Minibinder variants against the AbiEi antitoxin

The target was the transcriptional regulator AbiEi, the antitoxin of a type IV toxin-antitoxin system, from the Terrabacteria group.

Target sequence: MYVCAIICTMKDVVLTYESALEKAGSRGALETKVRSGGLFKIGRGIYSSSEHPDPLVVAHVLYPDAVITMDSALASYGLTDVPPDKVHLATARDATRISRPGYRQYFMERELLDPGAVERDIGHGIIRIYDRERLLVEVMRRQATLPLDYYREIIASYRRISEDLDIRLVEDYMALFKRQDAMFGILQREVL

Starting binder sequence: NEEVEQRQFELEDYFPDGDLEGFLKLYKELVKNAKSEEDKKAYEAAAEKMLKIYEGMKLRDNQ

The predicted pose of the binder on its target:
């Protein structure tokens, strides 16, 4: 336990340009730190004490209002064996589109974004992520668009941990969402 | 192209919310403003995929 706690407290320092500049004191000092290997520029306007910081920590620094979801959240909880090739973020529907490579953005109505979002210390830093109960609802809502085998794998993973889930929370999150039946009639008339 | 992929995903993301008006509005705008014929075809394919999913759901609901 104590050895694990010591290892788990090795945090990645991830800074925006503004924060890196403030900490270095000047543009010249920042440039010197990067050239000397005292700090790594890991992308446009983003710096780290590590050359390869945890991408979820980077995402939270870049997009503090976003919530880690879907493939990224599932992998973080160990509910899938498939490593994600992008960071999956939920944002408000009126949020700016993420132009950086390596992100998959899910747009949500603003009032639906925050229920179930929690801060989680993952050892390398703090992230903002959906709890497992909200994440289950997000997966079920997207059943029709997910690959069938992947969906079945995720559901099987949730069955294995079902005794640890707060089913009342799952039901509360499900109640936030409307039924889709009436809206499919409009699609048929307007597109078909 | 990551931009086109994200736009295709945006189209699909309206279905969990049941917002067909938002879907149609975005689809029409994407097709109108498409930078190339390839992009236009990609958006049309995403919309066609959603219609096929809808028809499959409708058949199951009638069971």
């Amino acid at each position: 336990m104590y050895v694990c706690a010591i290892i788990c407290t090795m945090k990645d320092v991830v800074l925006t340009y503004e924060s890196a500049l403030e900490k270095a004191g000047s543009r010249g000092a920042l440039e010197t730190k990067v050239r000397s290997g005292g700090l790594f520029k890991i992308g446009r306007g983003i710096y780290s004490s590590s050359e390869h910081p945890d991408p979820l920590v980077v995402a939270h620094v870049l997009y503090p209002d976003a919530v880690i979801t879907m493939d990224s959240a599932l992998a973080s909880y160990g509910l899938t064996d498939v490593p994600p090739d992008k960071v999956h973020l939920a944002t408000a529907r009126d949020a700016t589109r993420i132009s950086r490579p390596g992100y998959r953005q899910y747009f949500m109505e603003r009032e639906l974004l925050d229920p179930g979002a929690v801060e989680r210390d993952i050892g390398h830093g703090i992230i903002r992520i959906y709890d497992r109960e909200r994440l289950l609802v997000e997966v079920m809502r997207r059943q029709a668009t997910l690959p069938l085998d992947y969906y079945r794998e995720i559901i099987a993973s949730y069955r294995r941990i079902s005794e640890d889930l707060d089913i009342r929370l799952v039901e509360d999150y499900m109640a936030l969402f409307k039924r889709q039946d009436a809206m499919f009639g409009i699609l048929q008339r307007e597109v078909l | 192209n990551e931009e086109v992929e994200q736009r295709q995903f945006e189209l699909e993301d309206y279905f969990p919310d049941g917002d067909l008006e938002g879907f149609l509005k975005l689809y029409k705008e994407l097709v109108k403003n498409a930078k190339s014929e390839e992009d236009k075809k990609a958006y049309e394919a995403a919309a066609e995929k959603m219609l096929k999913i809808y028809e499959g759901m409708k058949l199951r609901d009638n069971q």

Every structure and binding outcome here came from computed predictions, not from measurements.

The first design changed binder glutamate 2 to phenylalanine, in helix 1, and was expected to leave affinity about where it started. Glu2 had rested against target Pro101 and hydrogen bonded to the backbone of Gly102. The ring gave up that bond and lay along target Ser99, Arg100 and Pro101, perhaps an even trade. The starting sequence remained the current lead.

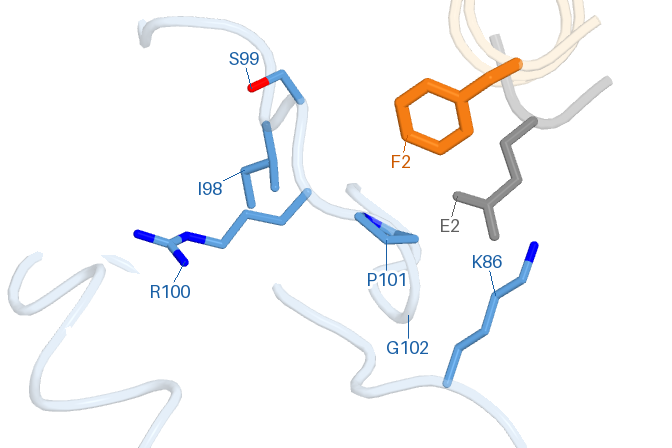
Glutamate 2 to phenylalanine, with the old side chain in gray, the new one in orange, and target residues including Ser99, Arg100, Pro101 and Gly102 in blue. These views use one predicted model apiece and draw its polar contacts as dashes; the discussion ignores those that don't recur across predictions.

Leucine 24 to phenylalanine in binder helix 2, together with lysine 58 to glutamine in helix 3, was expected to enhance affinity. Neither position touched the target consistently before or after, although the binder shifted its placement. The contacts did not explain the gain, and this design did not separate the two effects. Both substitutions entered the current lead.

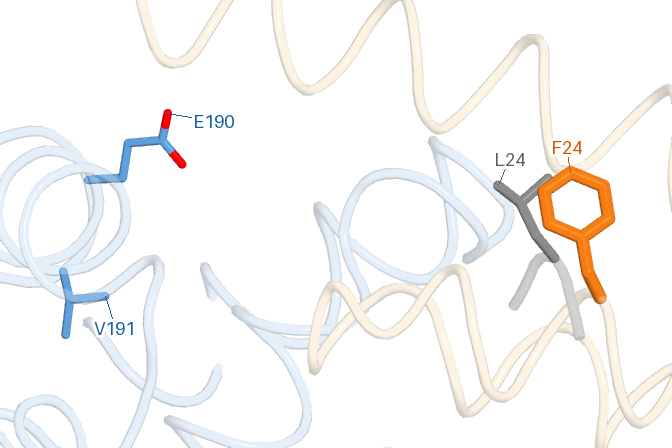
Leucine 24 to phenylalanine, with target Glu190 and Val191.

Changing leucine 26 to valine, in binder helix 2, was expected to reduce affinity. Neither side chain held a lasting contact with the target, so the cost may have been indirect: valine branches close to the backbone and generally suits a helix less well. Leu26 was kept.

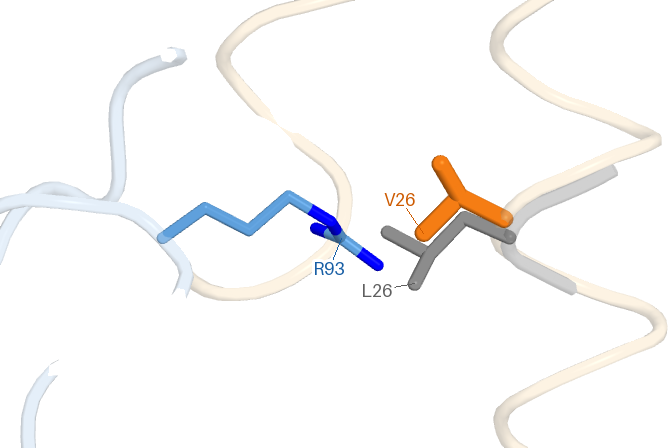
Leucine 26 to valine, with the old binder laid onto the new pose and target Arg93 shown.

The next design combined glutamate 10 to aspartate with aspartate 13 to glycine, both in binder helix 1, and its expected affinity was reduced. Glu10 had formed a salt bridge with target Arg97 and leaned on Phe107, whereas the shorter aspartate only grazed them. Gly13 lost the contact Asp13 had made with target Tyr106 and its hydrogen bond to the Phe107 backbone. Binder Asp17 also lost its salt bridge to target Arg93. Either substitution could have been responsible, and neither was retained.

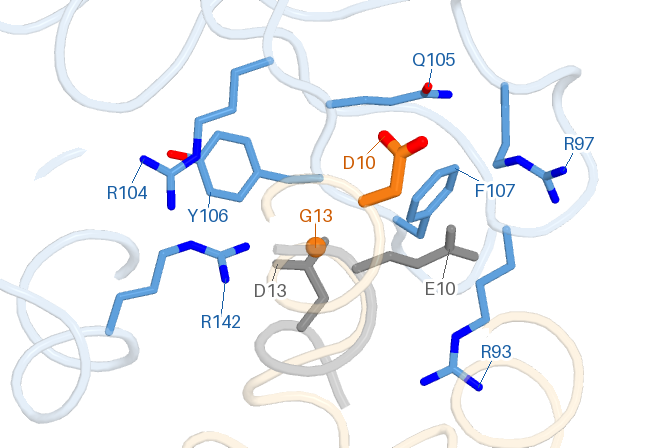
Glutamate 10 to aspartate and aspartate 13 to glycine, with target residues including Arg97, Tyr106 and Phe107.

Phenylalanine 9 to valine, in binder helix 1, was expected to reduce affinity. Valine still met target Arg104 and also touched Tyr106, while binder Ile53 parted from target Thr145. The local contacts showed no clear loss, but a short, branched side chain may have fitted this helical position poorly. The current lead stood.

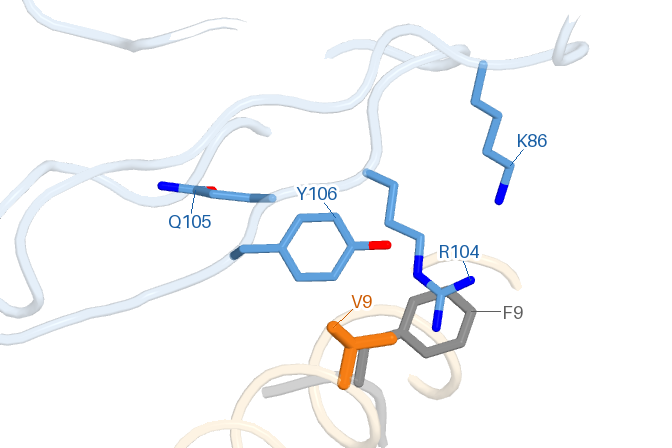
Phenylalanine 9 to valine, with target Lys86, Arg104, Gln105 and Tyr106.

For glutamine 6 to histidine paired with phenylalanine 9 to glutamate, both in binder helix 1, the expectation was reduced affinity. Gln6 had lain against target Gln105 and hydrogen bonded to its backbone, but histidine merely brushed Arg97 and Ile98. Binder Glu9 and Asp13 gained salt bridges to target Arg104, while binder Met50 and Ile53 left target Thr145. The new charge pairs apparently did not cover the losses, and the design was set aside.

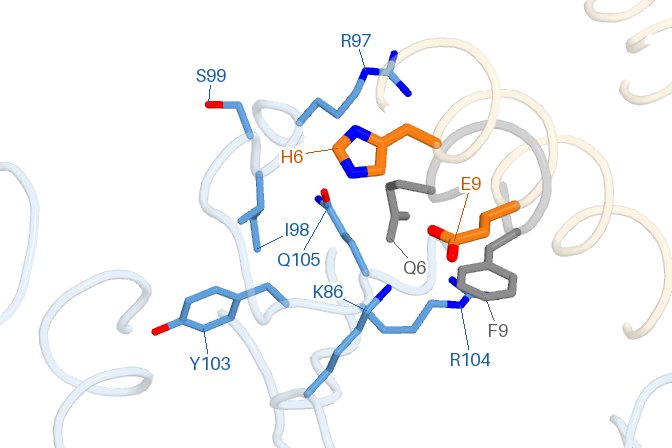
Glutamine 6 to histidine and phenylalanine 9 to glutamate, with target residues including Arg97, Ile98, Arg104 and Gln105.

With leucine 26 to lysine in binder helix 2, affinity was expected to stay about the same. The lysine brought a positive charge near target Arg97 and binder Ile53 lost touch with target Thr145, but binder Glu2 gained a salt bridge to target Lys86. These effects may have cancelled, and lysine may have suited the helix better than valine had. The substitution was not carried forward.

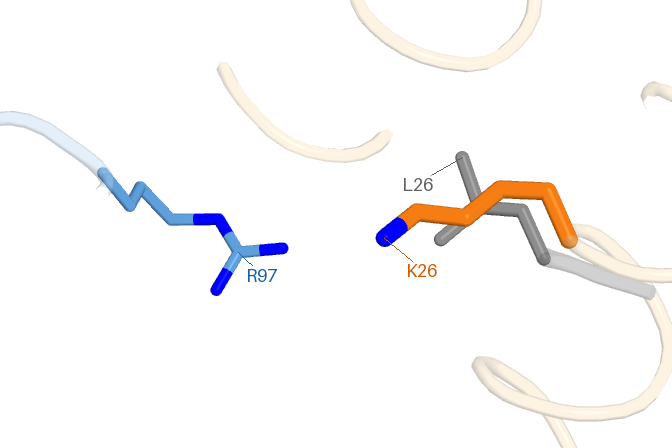
Leucine 26 to lysine, with target Arg97.

Aspartate 61 to isoleucine, near the end of binder helix 3, was expected to reduce affinity sharply. Asp61 had formed a salt bridge with target Arg179, which a hydrocarbon side chain cannot do. The variant could not be placed reliably on the target, so that explanation rested on the old contact alone. Asp61 stayed.

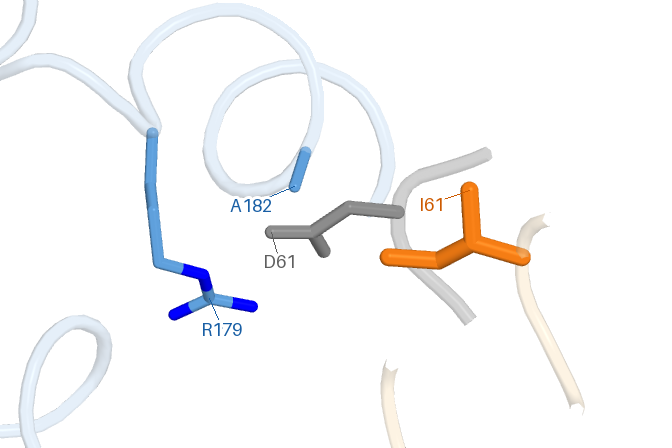
Aspartate 61 to isoleucine, with the variant laid onto the earlier design's pose beside target Arg179 and Ala182.

A design changing phenylalanine 15 to isoleucine, in binder helix 1, was expected to enhance affinity. Neither residue engaged the target steadily, but the neighbouring contacts changed. Binder Glu12 now touched and hydrogen bonded to target Thr145, which binder Met50 and Ile53 no longer reached, and binder Pro16 met target Arg142. The smaller side chain may have let this end of the helix settle closer. This design became the current lead.

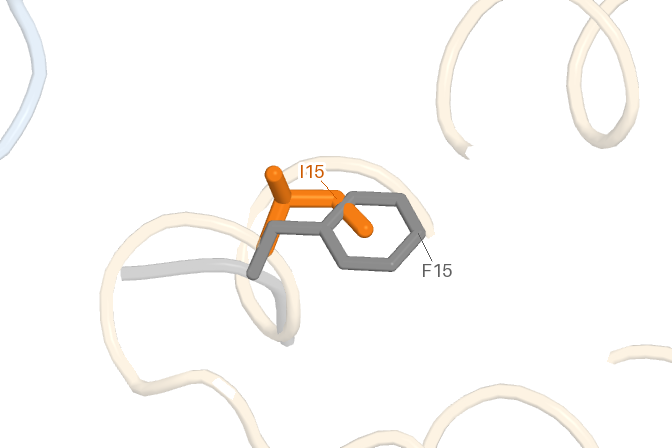
Phenylalanine 15 to isoleucine, with no target residue close enough to be drawn.

Valine 31 to alanine, in binder helix 2, brought a large reduction in expected affinity. Val31 had made no persistent target contact, and the variant had no dependable bound model. Contacts therefore gave no explanation, though the lost methyl groups may have supported the binder's own fold. Val31 was retained.

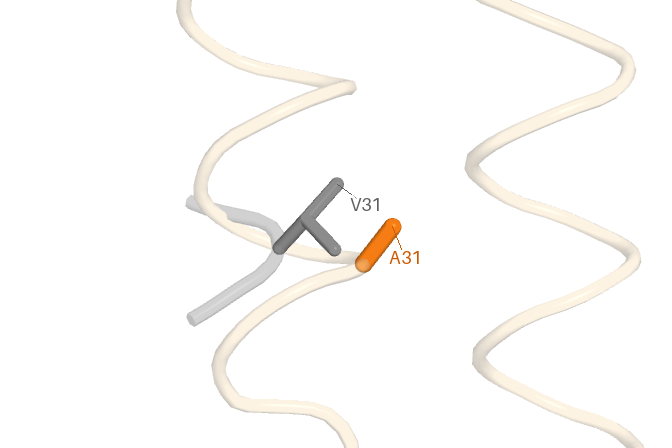
Valine 31 to alanine, with the variant laid onto the earlier design's pose and no target residue near enough to show.

On its own, phenylalanine 9 to glutamate was expected to leave affinity essentially unchanged. Binder Glu9 stayed against target Arg104 and formed a salt bridge with it, as did binder Asp13. Meanwhile binder Glu10 lost its bridge to target Arg97, and binder Gln6 moved its hydrogen bond from the target backbone at Gln105 to Ile98. The even result cast suspicion on histidine in the earlier pair, although the current lead had changed in between. Phe9 remained.

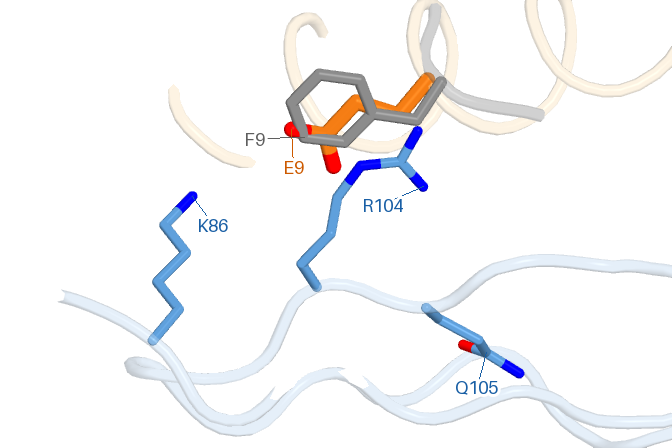
Phenylalanine 9 to glutamate, with target Lys86, Arg104 and Gln105.

Aspartate 61 to isoleucine, now made in the binder carrying Ile15, was expected to reduce affinity. This time the variant could be modelled in place: the salt bridge to target Arg179 was gone, and isoleucine found no lasting partner. Binder Tyr14 gained a hydrogen bond to target Arg93, but binder Asp17 lost its bridge to that arginine and binder Glu12 its bond to target Thr145. The result again suggested a need for the acid, which was kept.

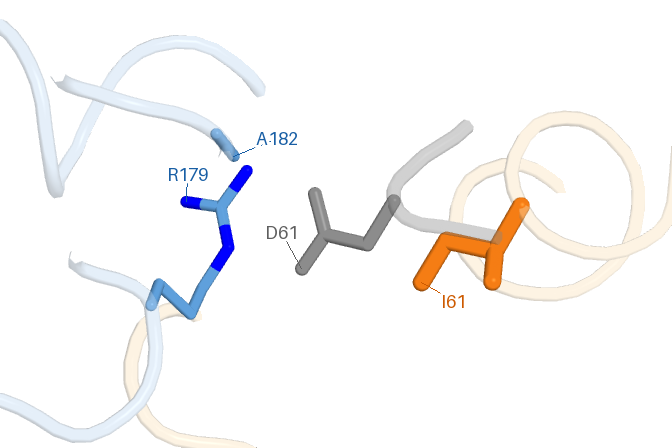
Aspartate 61 to isoleucine, with target Arg179 and Ala182.

Changing methionine 57 to tryptophan, in binder helix 3, was expected to reduce affinity greatly. Both side chains sat against target Ala144 and Arg179, but with tryptophan, binder Glu12 lost target Thr145 and binder Pro16 lost target Arg142. The bulky, rigid ring may have propped helix 1 away from the surface. The current lead was unchanged.

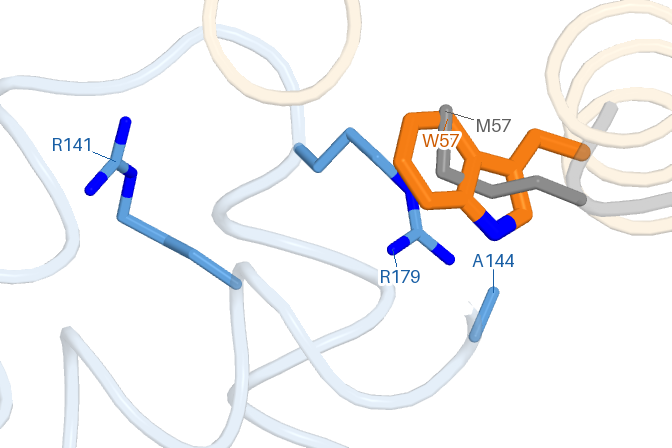
Methionine 57 to tryptophan, with target Arg141, Ala144 and Arg179.

At the same binder position, methionine 57 to aspartate gave a steep reduction in expected affinity. Aspartate formed a salt bridge with target Arg179 but gave up methionine's packing against Ala144 and Arg179, and binder Glu12 lost its hydrogen bond to target Thr145. Together, the two variants suggested that this site preferred a flexible, nonpolar side chain of moderate size. Met57 stayed.

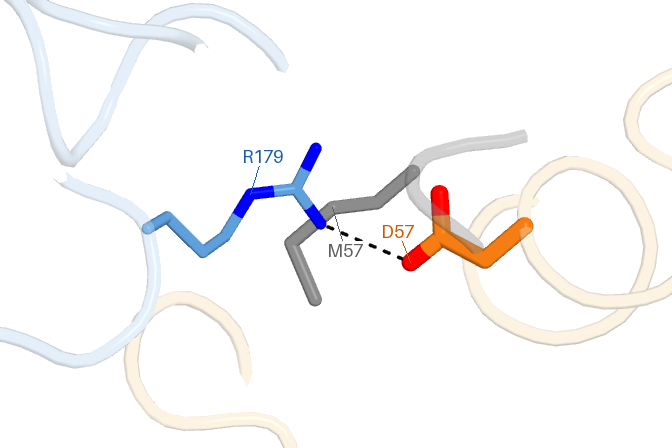
Methionine 57 to aspartate, with the old binder laid onto the new pose and target Arg179 shown.

Phenylalanine 9 to glutamine was expected to make little difference to affinity. Binder Gln9 preserved the contact with target Arg104, and binder Asp13 gained a salt bridge there. Binder Gln6 switched from target Gln105 to the Ile98 backbone, and binder Glu12 lost its bond to target Thr145. Since phenylalanine, glutamate and glutamine all served where valine had not, reach or helix compatibility probably mattered more than aromaticity or charge. The current lead kept Phe9.

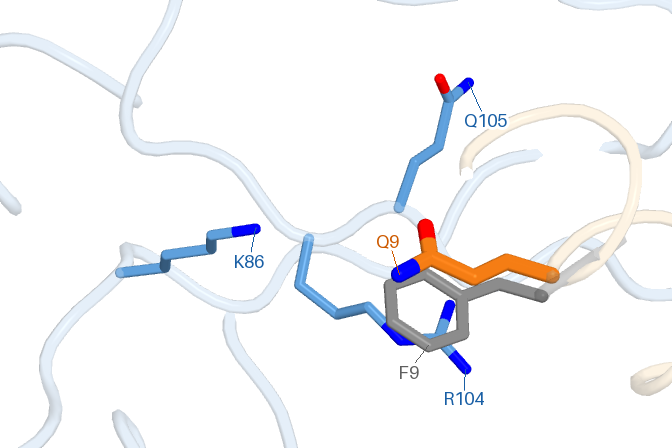
Phenylalanine 9 to glutamine, with target Lys86, Arg104 and Gln105.

For tyrosine 14 to glutamine, in binder helix 1, affinity was expected to be severely reduced. Tyr14 had lain against target Arg93, and an aromatic ring offers arginine a broad face that glutamine lacks. That was a plausible cause, but the variant's position on the target was too uncertain to show new contacts. Tyr14 was retained.

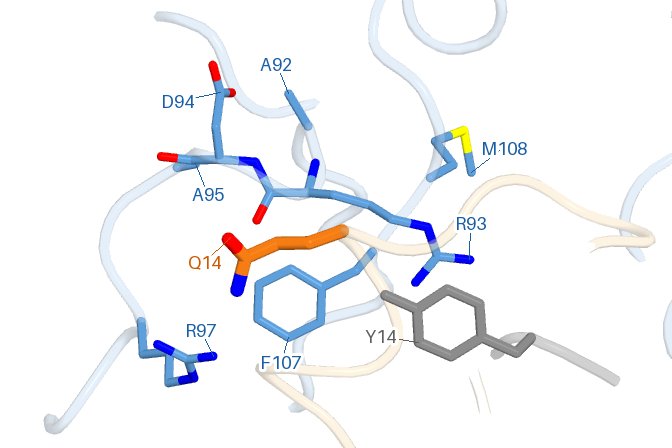
Tyrosine 14 to glutamine, with the variant laid onto the earlier design's pose and target residues including Arg93, Arg97 and Phe107.

Glycine 18 to aspartate, in the binder loop after helix 1, was expected to enhance affinity. Glycine had held no regular target contact, whereas Asp18 rested against target Arg179 and made a backbone hydrogen bond to Lys178. Binder Asp61 also reached target Ala182, although binder Gln6 and Glu12 lost their bonds to target Gln105 and Thr145, respectively. An acid may have suited this basic target loop even without a salt bridge. The substitution joined the current lead.

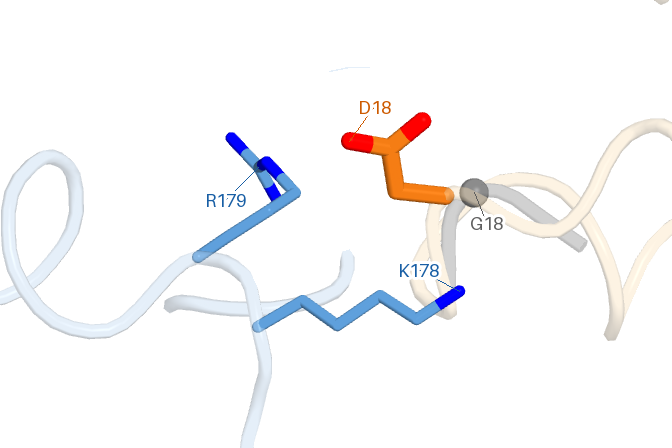
Glycine 18 to aspartate, with target Lys178 and Arg179.

Changing glutamine 58 to lysine, which restored the starting residue in binder helix 3, was expected to enhance affinity. Neither side chain contacted the target steadily. Elsewhere, binder Glu2 gained a salt bridge to target Lys86 and a hydrogen bond to the Gly102 backbone, and binder Gln6 regained its bond to target Gln105. Binder Asp13 lost its bond to target Phe107, while binder Pro16 and Asp18 drew away from target Arg141 and Arg179, respectively. These mixed, indirect changes gave no clear cause. Lys58 was carried forward, and its benefit hinted that Phe24 lay behind the earlier paired gain, though that substitution was never tried alone.

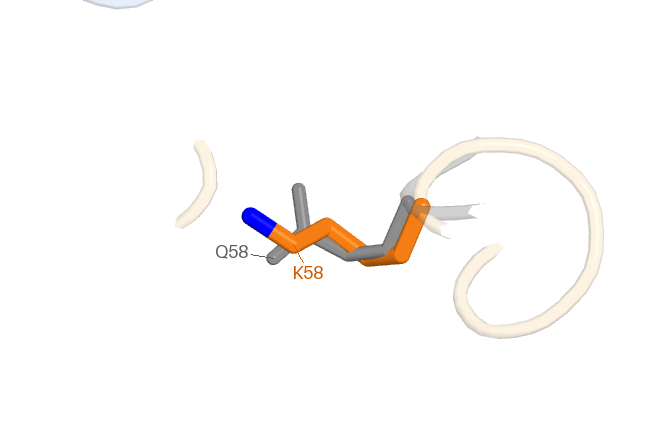
Glutamine 58 to lysine, with no target residue close enough to be drawn.

This design was the best overall, with a confidently modelled interface and an expected affinity far above that of the start. Its net substitutions were phenylalanine 15 to isoleucine, glycine 18 to aspartate and leucine 24 to phenylalanine.

Final binder sequence: NEEVEQRQFELEDYIPDDDLEGFFKLYKELVKNAKSEEDKKAYEAAAEKMLKIYEGMKLRDNQ

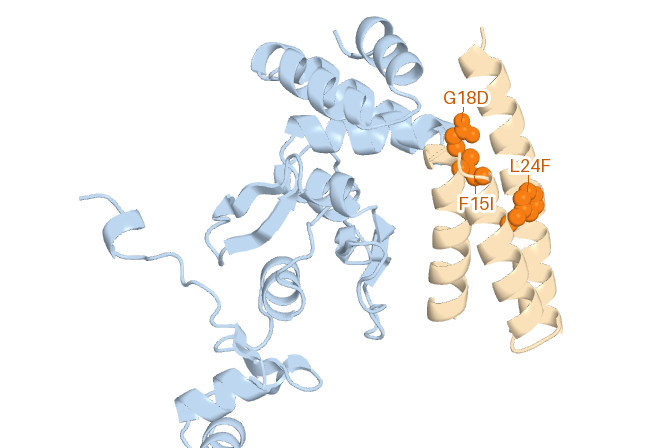
The whole final complex, with the target in pale blue, the binder in pale orange and the side chains that differ from the start as orange spheres.

The predictions favored a binder that met this arginine-rich surface with well-placed acids. In the final model, binder Glu2 paired with target Lys86, Glu10 with target Arg97, Asp13 with target Arg142, Asp17 with target Arg93 and Arg141, and Asp61 with target Arg179. Helix 1 carried most of the interface, including binder Gln6 against the target backbone at Gln105 and the aromatic Tyr14 against target Arg93. From helix 3, binder Ile53 and the flexible Met57 covered target Ala144. The predictions also favored isoleucine at binder position 15, which ended up against target Thr145, along with aspartate at 18, lysine at 58 and, less certainly, phenylalanine at 24. Binder position 2 tolerated phenylalanine, position 9 glutamate or glutamine, and position 26 lysine.

On the binder, the predictions argued against trading Tyr14 for glutamine, replacing Asp61 with a hydrophobic residue, shortening Glu10 and Asp13 together, or putting a bulky ring or a short acid at 57. They also disfavored valine at 9 or 26, histidine at 6 combined with glutamate at 9, and trimming Val31, even though that residue lay away from the target.